Biochemist: What is the target?

Structural biologist: An anti-anti-sigma factor from Actinopolymorpha, possibly a single domain of it. The binder is an antibody Fv. Every structure and binding effect here is computed, not measured.

Biochemist: These are the sequences.

Target: MAATALLHDQVIVNLTEDLLAEGTADLRWQLHDLVLAGSRQIIVDVSAVDRVSSTAVAALLTAHRACRARGGGVVIRRPSRRTLDLLHHTGLHRILEVEENP

Starting binder: VH: QVQLVQSGAELKKPGASVKLSCKASGYTFTDDEMSWVKQATGQGLEWIGEILPMFSLIYYNEKFKGRATLTADKSTSTAYMELRSLRSEDSAVYFCARDKQAVGMDIWGTGTTVTVSS VL: DIQMTQSPSSLSASVGDRVTITCKASDHIRKSLAWYQQKPGQAPRLLISGASKLQTGVPSRFSGSGTGKDYTLTISSLQPEDFATYYCQQSRDDPYTFGGGTKVEIK

Here is the predicted structure of the unmutated complex.
């Protein structure tokens, strides 16, 4: 939309159960739109969900790669213990920045 | 159509092991998690654990950790649950279930009956 | 572990009755609660997710509500096919846990 033509260096996405209710398509579209709007860093606040599925992680990584082209990336904010465990188990905490208590 | 086809009934002696299979079809196996649930005859439901096939990451209910092993074969879209050192209280129906984020266990296998008797 | 206390453990009802089943969690579960129906010899069937979200193909006589620790499944007008056992299940924290079940029987 024309109002999003304003460049946002940093934007926040709140990951909610409603956003994910029909799968990850809405999340992917939202992340894609933010990248196209010029976002350098996308902060995904996951404090409202107990876990992050495999397909949601894949969507975050895709957005992260797109943001890296501008020197930025995706930040995971306030992960649950289960989400943090997933990130550490997979080594993804070294790729995605993690903010436990911003 | 999404299906979970489980292996056939098992009769085992105490101390033996059993390995149950759950073959998925009709969806991308690595997109969702697979849970295993125990139901002893006439009893409620008990979560054993789940596997995230994309990452080969496994979460166990502590009650079953050390005796249960969850694995998945991505090439055949099949999840496995092995239970070792079987006891009579392990006699139950064991279900696999697709566990979708924000939804729950929306597709269940038909269950595999395991009977442990001396 | 989060314990789920489901009540009643059984009830008898007639076709057309309004039926209410409750689940109480030992800690706040943020509506991370599902309801399942199970008939003898069958796998459970997911009815409601997120405490109140009706699954596709589930009749509208089923509804769920609640927040915090207290959750309710309601069947507004019981039908013959609804005689089954019902389970709640929390997915807020590991291990996922089920309520003890509520058997709904013909009066």
């Amino acid at each position: 939309m024309a109002a999003t033509a304003l460049l946002h260096d940093q934007v926040i996405v709140n990951l909610t159960e409603d956003l994910l209710a029909e799968g990850t398509a809405d999340l992917r579209w939202q992340l894609h739109d933010l990248v196209l709007a010029g976002s350098r860093q996308i902060i995904v606040d996951v404090s409202a969900v107990d876990r992050v599925s495999s397909t949601a992680v894949a969507a975050l990584l895709t957005a992260h790669r797109a943001c890296r082209a501008r020197g930025g990336g995706v930040v995971i904010r306030r992960p649950s213990r289960r989400t943090l465990d997933l990130l550490h188990h997979t080594g993804l905490h070294r790729i995605l920045e993690v903010e436990e208590n911003p | 159509q999404v299906q979970l086809v489980q292996s056939g009934a098992e009769l085992k002696k105490p101390g033996a092991s059993v390995k149950l299979s759950c073959k998925a079809s009709g969806y991308t196996f690595t997109d969702d998690e697979m849970s295993w649930v125990k139901q002893a005859t006439g009893q409620g439901l008990e979560w054993i654990g789940e596997i995230l096939p994309m990452f080969s990451l496994i979460y166990y209910n502590e009650k079953f950790k050390g005796r249960a092993t969850l694995t998945a074969d991505k090439s055949t879209s099949t999840a496995y649950m092995e239970l070792r050192s079987l006891r009579s209280e392990d006699s139950a129906v064991y279900f696999c279930a697709r566990d979708k984020q924000a939804v729950g266990m929306d597709i269940w296998g038909t269950g595999t009956t395991v009977t442990v008797s001396s | 572990d989060i314990q789920m206390t489901q009540s009643p453990s059984s009830l008898s009802a007639s076709v057309g009755d309004r039926v209410t089943i409750t689940c109480k969690a030992s800690d706040h579960i943020r509506k991370s609660l599902a309801w399942y129906q199970q008939k003898p010899g069958q796998a459970p069937r997911l009815l409601i997710s997120g405490a109140s979200k009706l699954q596709t193909g589930v009749p509208s006589r089923f509804s769920g509500s609640g927040t915090g620790k207290d959750y309710t499944l309601t069947i507004s007008s019981l039908q013959p096919e609804d005689f089954a056992t019902y389970y709640c299940q929390q997915s807020r924290d590991d291990p996922y846990t089920f309520g003890g079940g509520t058997k709904v029987e013909i009066k």

Where is the site?

Structural biologist: It covers loop residues from S47 to S53 and helical surfaces around E17 to A21, S54 to A58 and R82 to L92. Binder residues carry HC or LC, for heavy or light chain, numbered sequentially along each. Unprefixed residues are the target's. Each round is compared with the parent sequence, the best design so far.

Biochemist: LC R92, in CDR-L3, lies against D50 and forms a salt bridge with it. Does LC R92P make the association less stable?

Structural biologist: Yes, far less stable in the prediction, with no reliable placement of the binder. Proline removes the charge and restricts the backbone; either could be responsible.

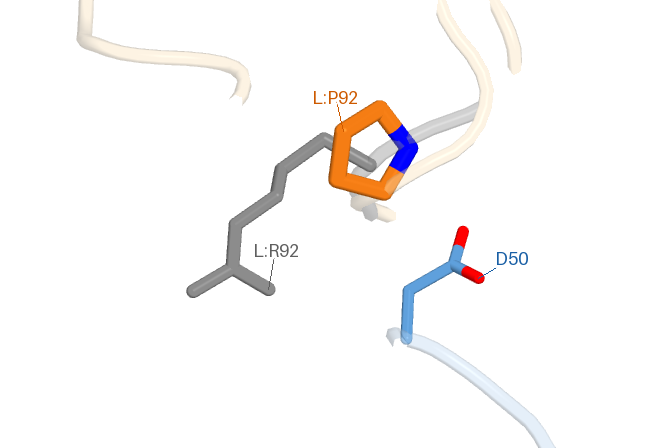
LC R92P beside target D50, with the old side chain gray, the new one orange and target residues blue. The close-ups each come from a single predicted structure, whose polar contacts are dashed; the text counts only contacts that most of the models share.

Biochemist: HC L57, in CDR-H2, rests on L86 and H89. Does HC L57G favour binding or disfavour it?

Structural biologist: It strongly disfavours predicted binding, and the docking becomes uncertain. Glycine probably leaves that surface uncovered and loosens the loop.

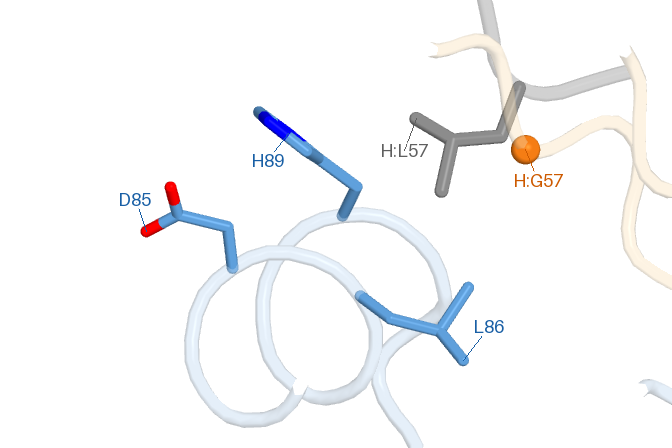
HC L57G with target D85, L86 and H89.

Biochemist: LC S32, in CDR-L1, hydrogen-bonds to D50. Would LC S32D bind less well than the parent sequence?

Structural biologist: Yes, far less well by prediction. No dependable complex emerges, but a carboxylate placed beside D50 would plausibly repel it.

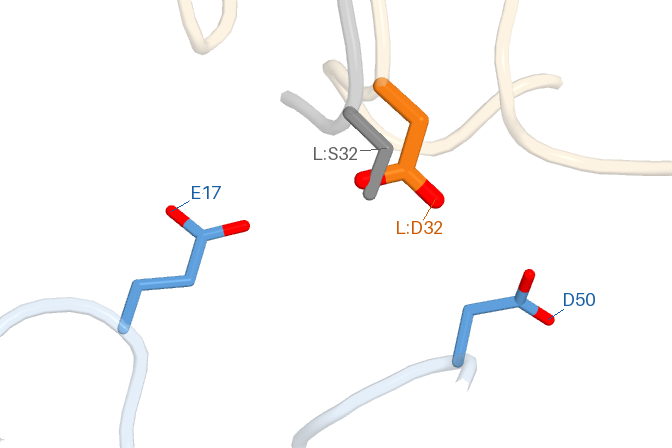
LC S32D near target E17 and D50.

Biochemist: Is the binder improved by HC L57F with LC Y96F? The leucine touches L86 and H89; the CDR-L3 tyrosine lies on R51 and hydrogen-bonds to R51 and R82.

Structural biologist: It appears so: predicted binding improves, and both mutations enter the parent sequence. HC F57 extends its reach to D85, while LC F96 lies against both arginines without hydrogen bonds. HC E33 trades its R51 salt bridge for hydrogen bonds to S54. Broader packing may help, but neither mutation can take the credit alone.

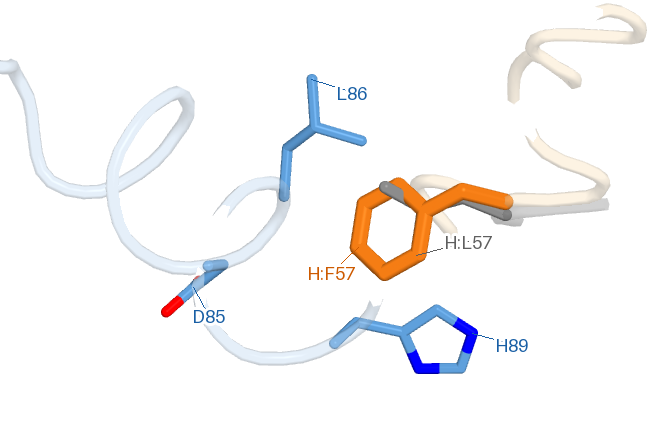
HC L57F against target D85, L86 and H89.

Biochemist: HC I58, in CDR-H2, has no lasting target contact. True or false: HC I58P makes a weaker binder.

Structural biologist: False, it is predicted to be stronger, and the proline stays. It makes no lasting contact either, and the small shifts elsewhere don't explain the gain. Perhaps it steadies the loop between HC F57 and HC Y59.

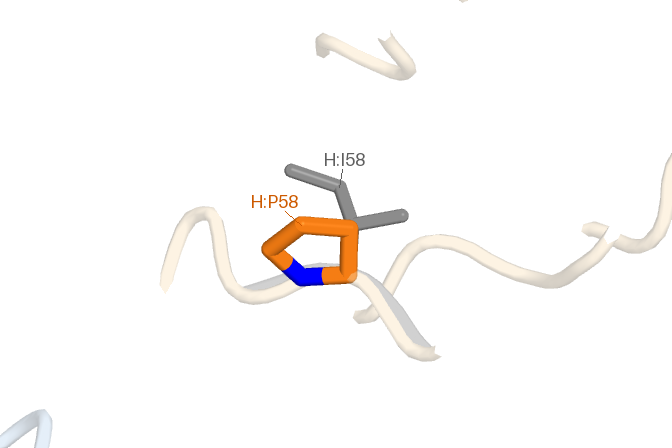
HC I58P, with no target residue near enough to draw.

Biochemist: HC Y59 lies along R82 and hydrogen-bonds to its backbone; LC F96 touches R51. Does HC Y59Q with LC F96Y destabilise the association?

Structural biologist: Yes, the modelled association is much less stable. The glutamine still touches R82 but loses the backbone bond, while the restored tyrosine bonds to D50 and R82. Those new bonds evidently don't compensate, though the blame can't be divided.

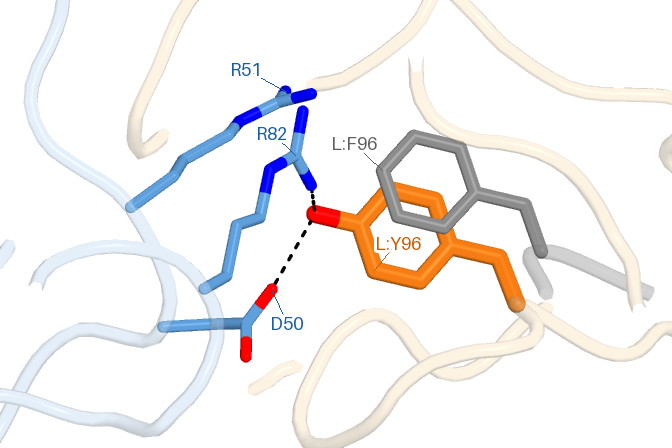
LC F96Y with target D50, R51 and R82.

Biochemist: HC A102, in CDR-H3, only grazes E17, L20 and A21. Does HC A102V favour binding?

Structural biologist: It seems neutral in the prediction, so alanine stays. Valine settles against E17 and L20, suggesting there is room for it but little to gain.

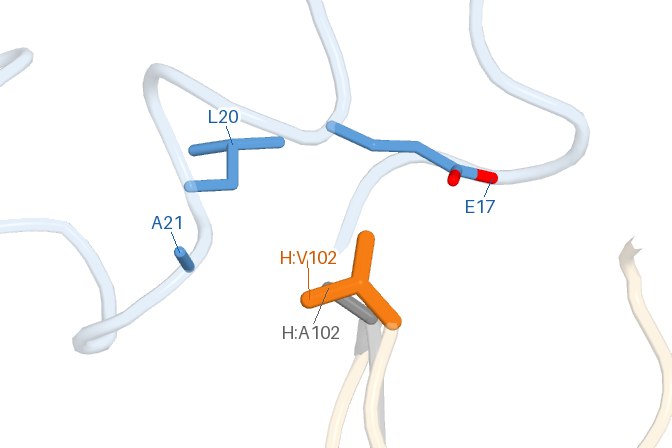
HC A102V beside target E17, L20 and A21.

Biochemist: Would HC F57L with HC A102S bind less well? The phenylalanine covers D85, L86 and H89, and the alanine makes those same glancing contacts.

Structural biologist: Yes, it is expected to bind less well. Serine hydrogen-bonds to E17, but leucine gives up D85, and neighbouring CDR-H2 residues lose contact with A58, L86 and L92. That fits a preference for the ring at HC 57, although the serine may share the cost.

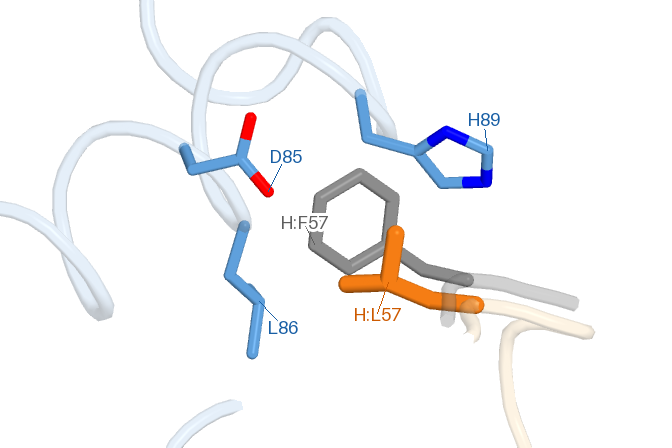
HC F57L with target D85, L86 and H89.

Biochemist: HC Q101, in CDR-H3, touches L20, V52 and S53, hydrogen-bonding to S53 and the R51 backbone. Is HC Q101T an improvement?

Structural biologist: It appears so in the models, and it joins the parent sequence. Threonine loses those bonds and sits against L20, R51 and S53, while HC A102 closes on E17 and A21, and HC V103 on A21. The shorter side chain probably lets the loop nestle closer.

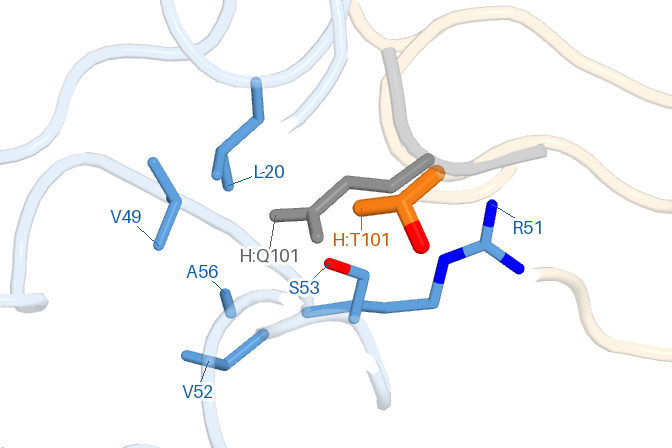
HC Q101T among target L20, V49, R51, V52, S53 and A56.

Biochemist: HC T30, in CDR-H1, brushes S54. LC R30, in CDR-L1, touches A48, bonds to the S47 and V49 backbones and pairs with D50. True or false: HC T30Y with LC R30I weakens binding.

Structural biologist: True, the prediction is weaker. Tyrosine still only brushes S54, and isoleucine keeps no lasting contact. LC S32 leaves D50 for E17, and the acidic LC D93 and LC D94 end up near D50. Losing the arginine is the likelier cause, though it isn't isolated.

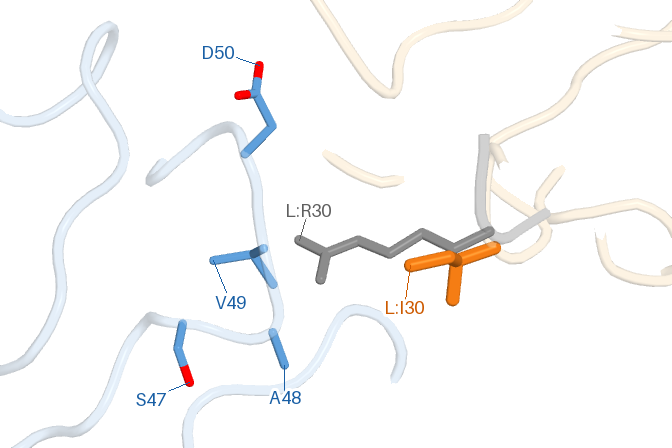
LC R30I beside target S47, A48, V49 and D50.

Biochemist: LC R30 holds that loop, and it and LC R92 both form salt bridges with D50. Is the association less stable with LC R30V and LC R92L?

Structural biologist: Yes, far less stable as computed. Valine loses hold of the loop, leucine scarcely reaches D50, and the same aspartates approach it. D50 seems to need positive partners, which hydrophobic side chains can't replace.

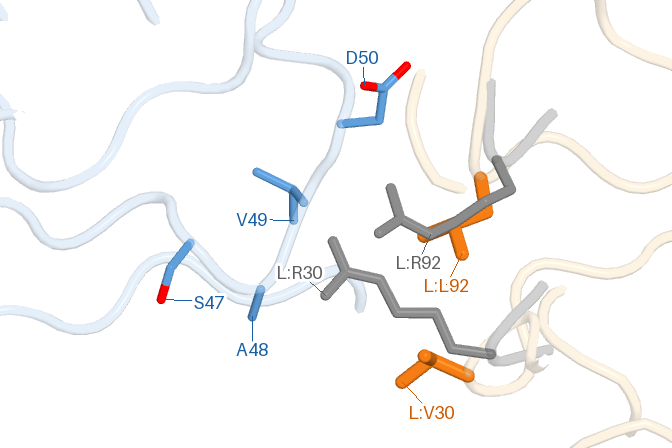
LC R30V and LC R92L with target S47, A48, V49 and D50.

Biochemist: Does HC Y59T, alone, favour or disfavour binding? That tyrosine lies along R82 and bonds to its backbone.

Structural biologist: The prediction disfavours it. Threonine hardly reaches R82. Since glutamine also lost the backbone bond, tyrosine probably suits this spot by offering both a broad ring and a far-reaching hydroxyl.

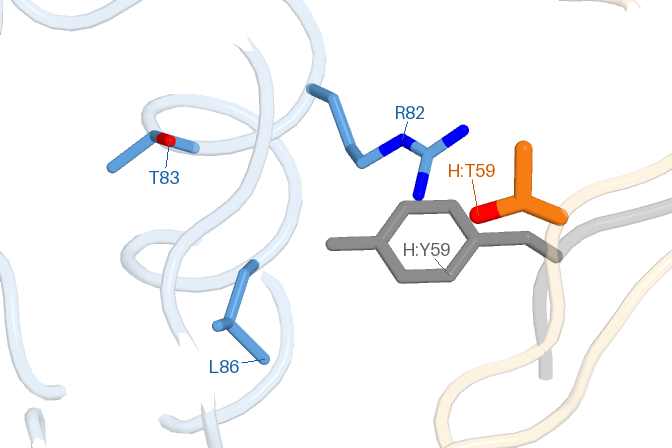
HC Y59T near target R82, T83 and L86.

Biochemist: HC T101 touches L20, R51 and S53, while LC S91, in CDR-L3, grazes D50. Would HC T101V with LC S91D bind less well?

Structural biologist: No, about as well by prediction, and the parent sequence stands. Valine keeps threonine's contacts, so shape may matter more than the hydroxyl. The aspartate gains a salt bridge to R51, but LC R30 loses its bridge to D50, so the effects may cancel.

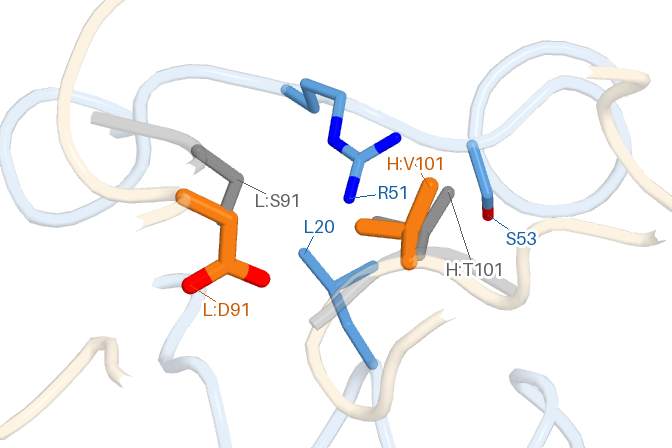
HC T101V and LC S91D with target L20, R51 and S53.

Biochemist: HC E50, in CDR-H2, forms a salt bridge with R82. Is the binder improved by HC E50V?

Structural biologist: It appears not; predicted binding worsens sharply. Valine merely skims R51, and both LC R30 and LC S32 let go of D50. The glutamate probably balances R82's charge and helps position the whole interface.

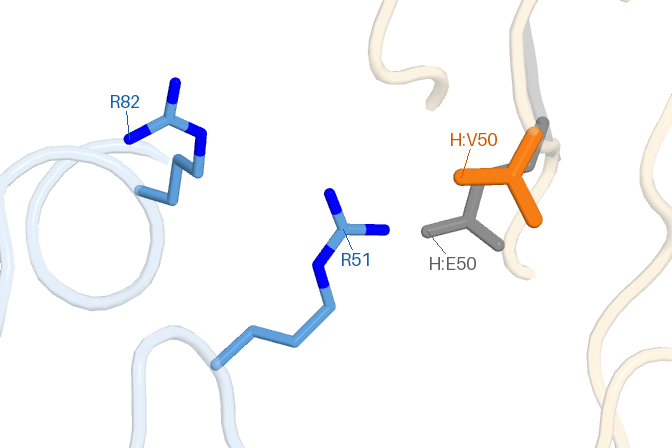
HC E50V with target R51 and R82.

Biochemist: HC F55, in CDR-H2, contacts S54, V57, L86, T90 and L92; HC A102 now rests on E17, L20 and A21. True or false: HC F55N with HC A102T makes a weaker binder.

Structural biologist: True, much weaker in the prediction, with no trustworthy binding arrangement. I suspect the small, polar asparagine can't fill that largely hydrophobic patch. The threonine may contribute, though similarly shaped valine was tolerated at HC 102 in an earlier parent sequence.

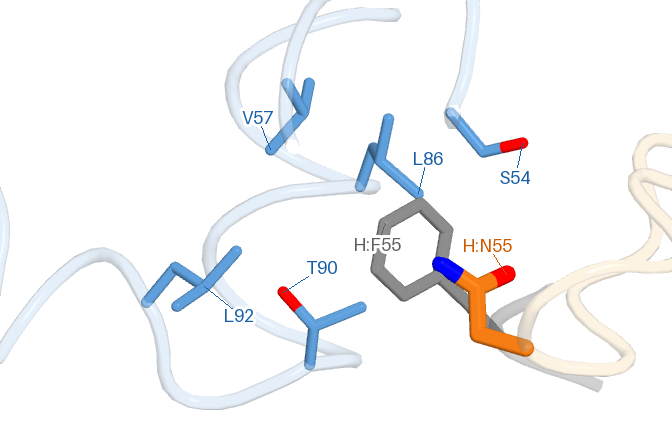
HC F55N among target S54, V57, L86, T90 and L92.

Biochemist: HC K100, in CDR-H3, has no persistent target contact. Does HC K100G make the association less stable?

Structural biologist: Yes, the computed association is less stable. Glycine just brushes R51, and HC V103 loses A21. The contacts explain little; added loop flexibility is one possibility.

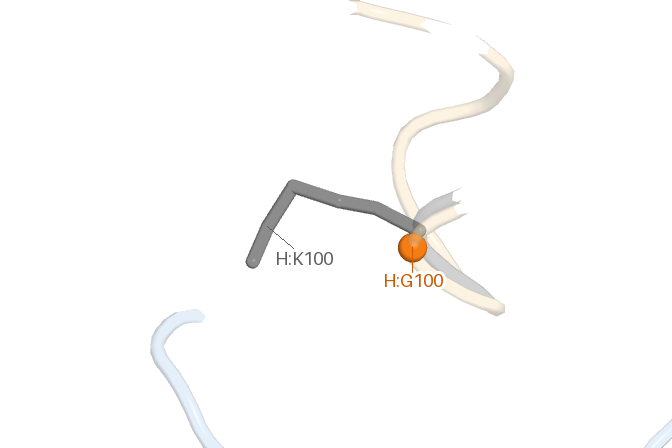
HC K100G, with no target residue close enough to show.

Biochemist: LC F96 rests on R51. Does LC F96H favour binding or disfavour it?

Structural biologist: It disfavours modelled binding. Histidine still touches R51, but LC R30 and LC S32 lose their bonds to D50. A smaller, more polar ring may support this charged region less well.

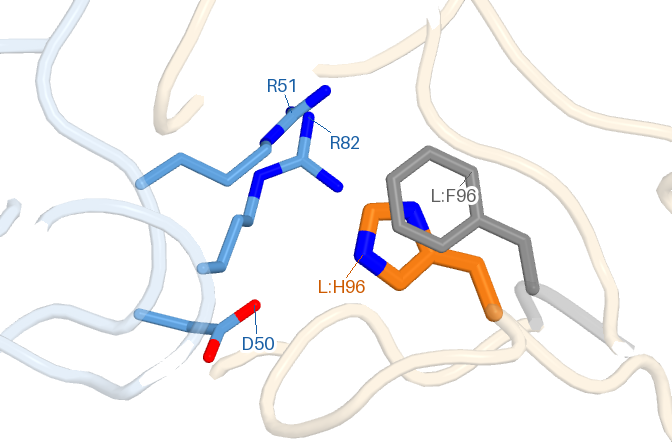
LC F96H with target D50, R51 and R82.

Biochemist: HC M54, in CDR-H2, lies across S54, T55 and A58. Would HC M54Y bind less well than the parent sequence?

Structural biologist: Yes, less well according to the prediction. Tyrosine retains only S54. Flexible methionine probably follows the helix surface better than a rigid ring can.

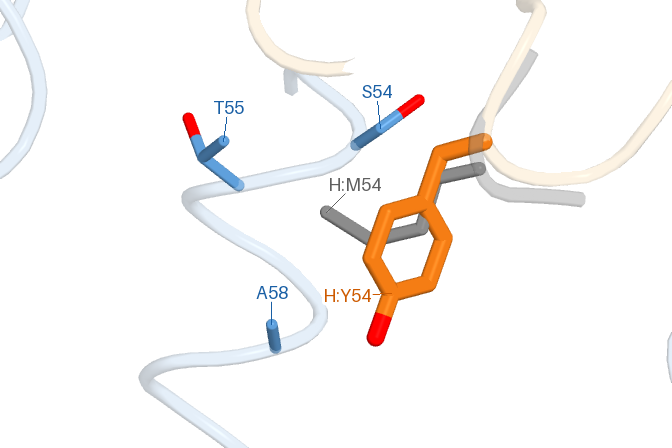
HC M54Y beside target S54, T55 and A58.

Biochemist: Which design comes out best overall?

Structural biologist: The one carrying HC L57F, HC I58P, HC Q101T and LC Y96F. It is predicted to bind far better than the start, with a confidently modelled interface.

Final binder: VH: QVQLVQSGAELKKPGASVKLSCKASGYTFTDDEMSWVKQATGQGLEWIGEILPMFSFPYYNEKFKGRATLTADKSTSTAYMELRSLRSEDSAVYFCARDKTAVGMDIWGTGTTVTVSS VL: DIQMTQSPSSLSASVGDRVTITCKASDHIRKSLAWYQQKPGQAPRLLISGASKLQTGVPSRFSGSGTGKDYTLTISSLQPEDFATYYCQQSRDDPFTFGGGTKVEIK

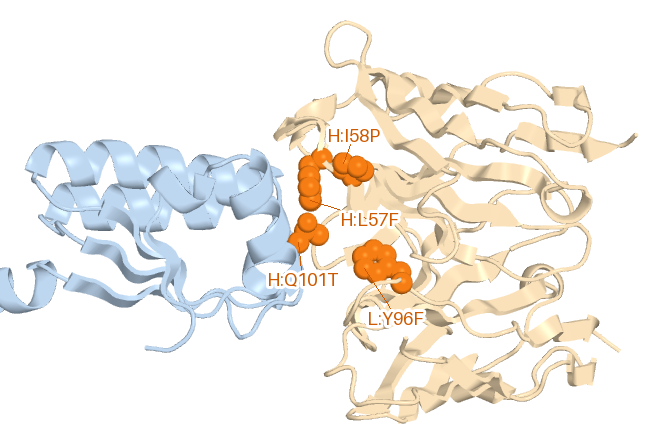
The whole final complex, with the target pale blue, the binder pale orange and side chains that differ from the start as orange spheres.

Biochemist: So what does this target want from a binder?

Structural biologist: The predictions favour matched charges beside close hydrophobic packing. D50 wants arginines at LC 30 and LC 92, with a neutral hydrogen-bond donor at LC 32. R82 wants glutamate at HC 50 and tyrosine at HC 59, and also pairs with LC D94. Against R51, phenylalanine is favoured at LC 96.

The helical surface from S54 to A58 and D85 to L92 suits flexible methionine at HC 54 and aromatic rings at HC 55 and HC 57, with proline behind them at HC 58. Near L20 and A21, the models favour a compact, branched residue at HC 101 and a small one at HC 102.

They argue against putting an acid at LC 32, stripping the charged partners from D50 or R82, shrinking the CDR-H2 rings, or introducing glycine at HC 57 or HC 100. Extra hydrogen bonds alone don't assure better predicted binding here.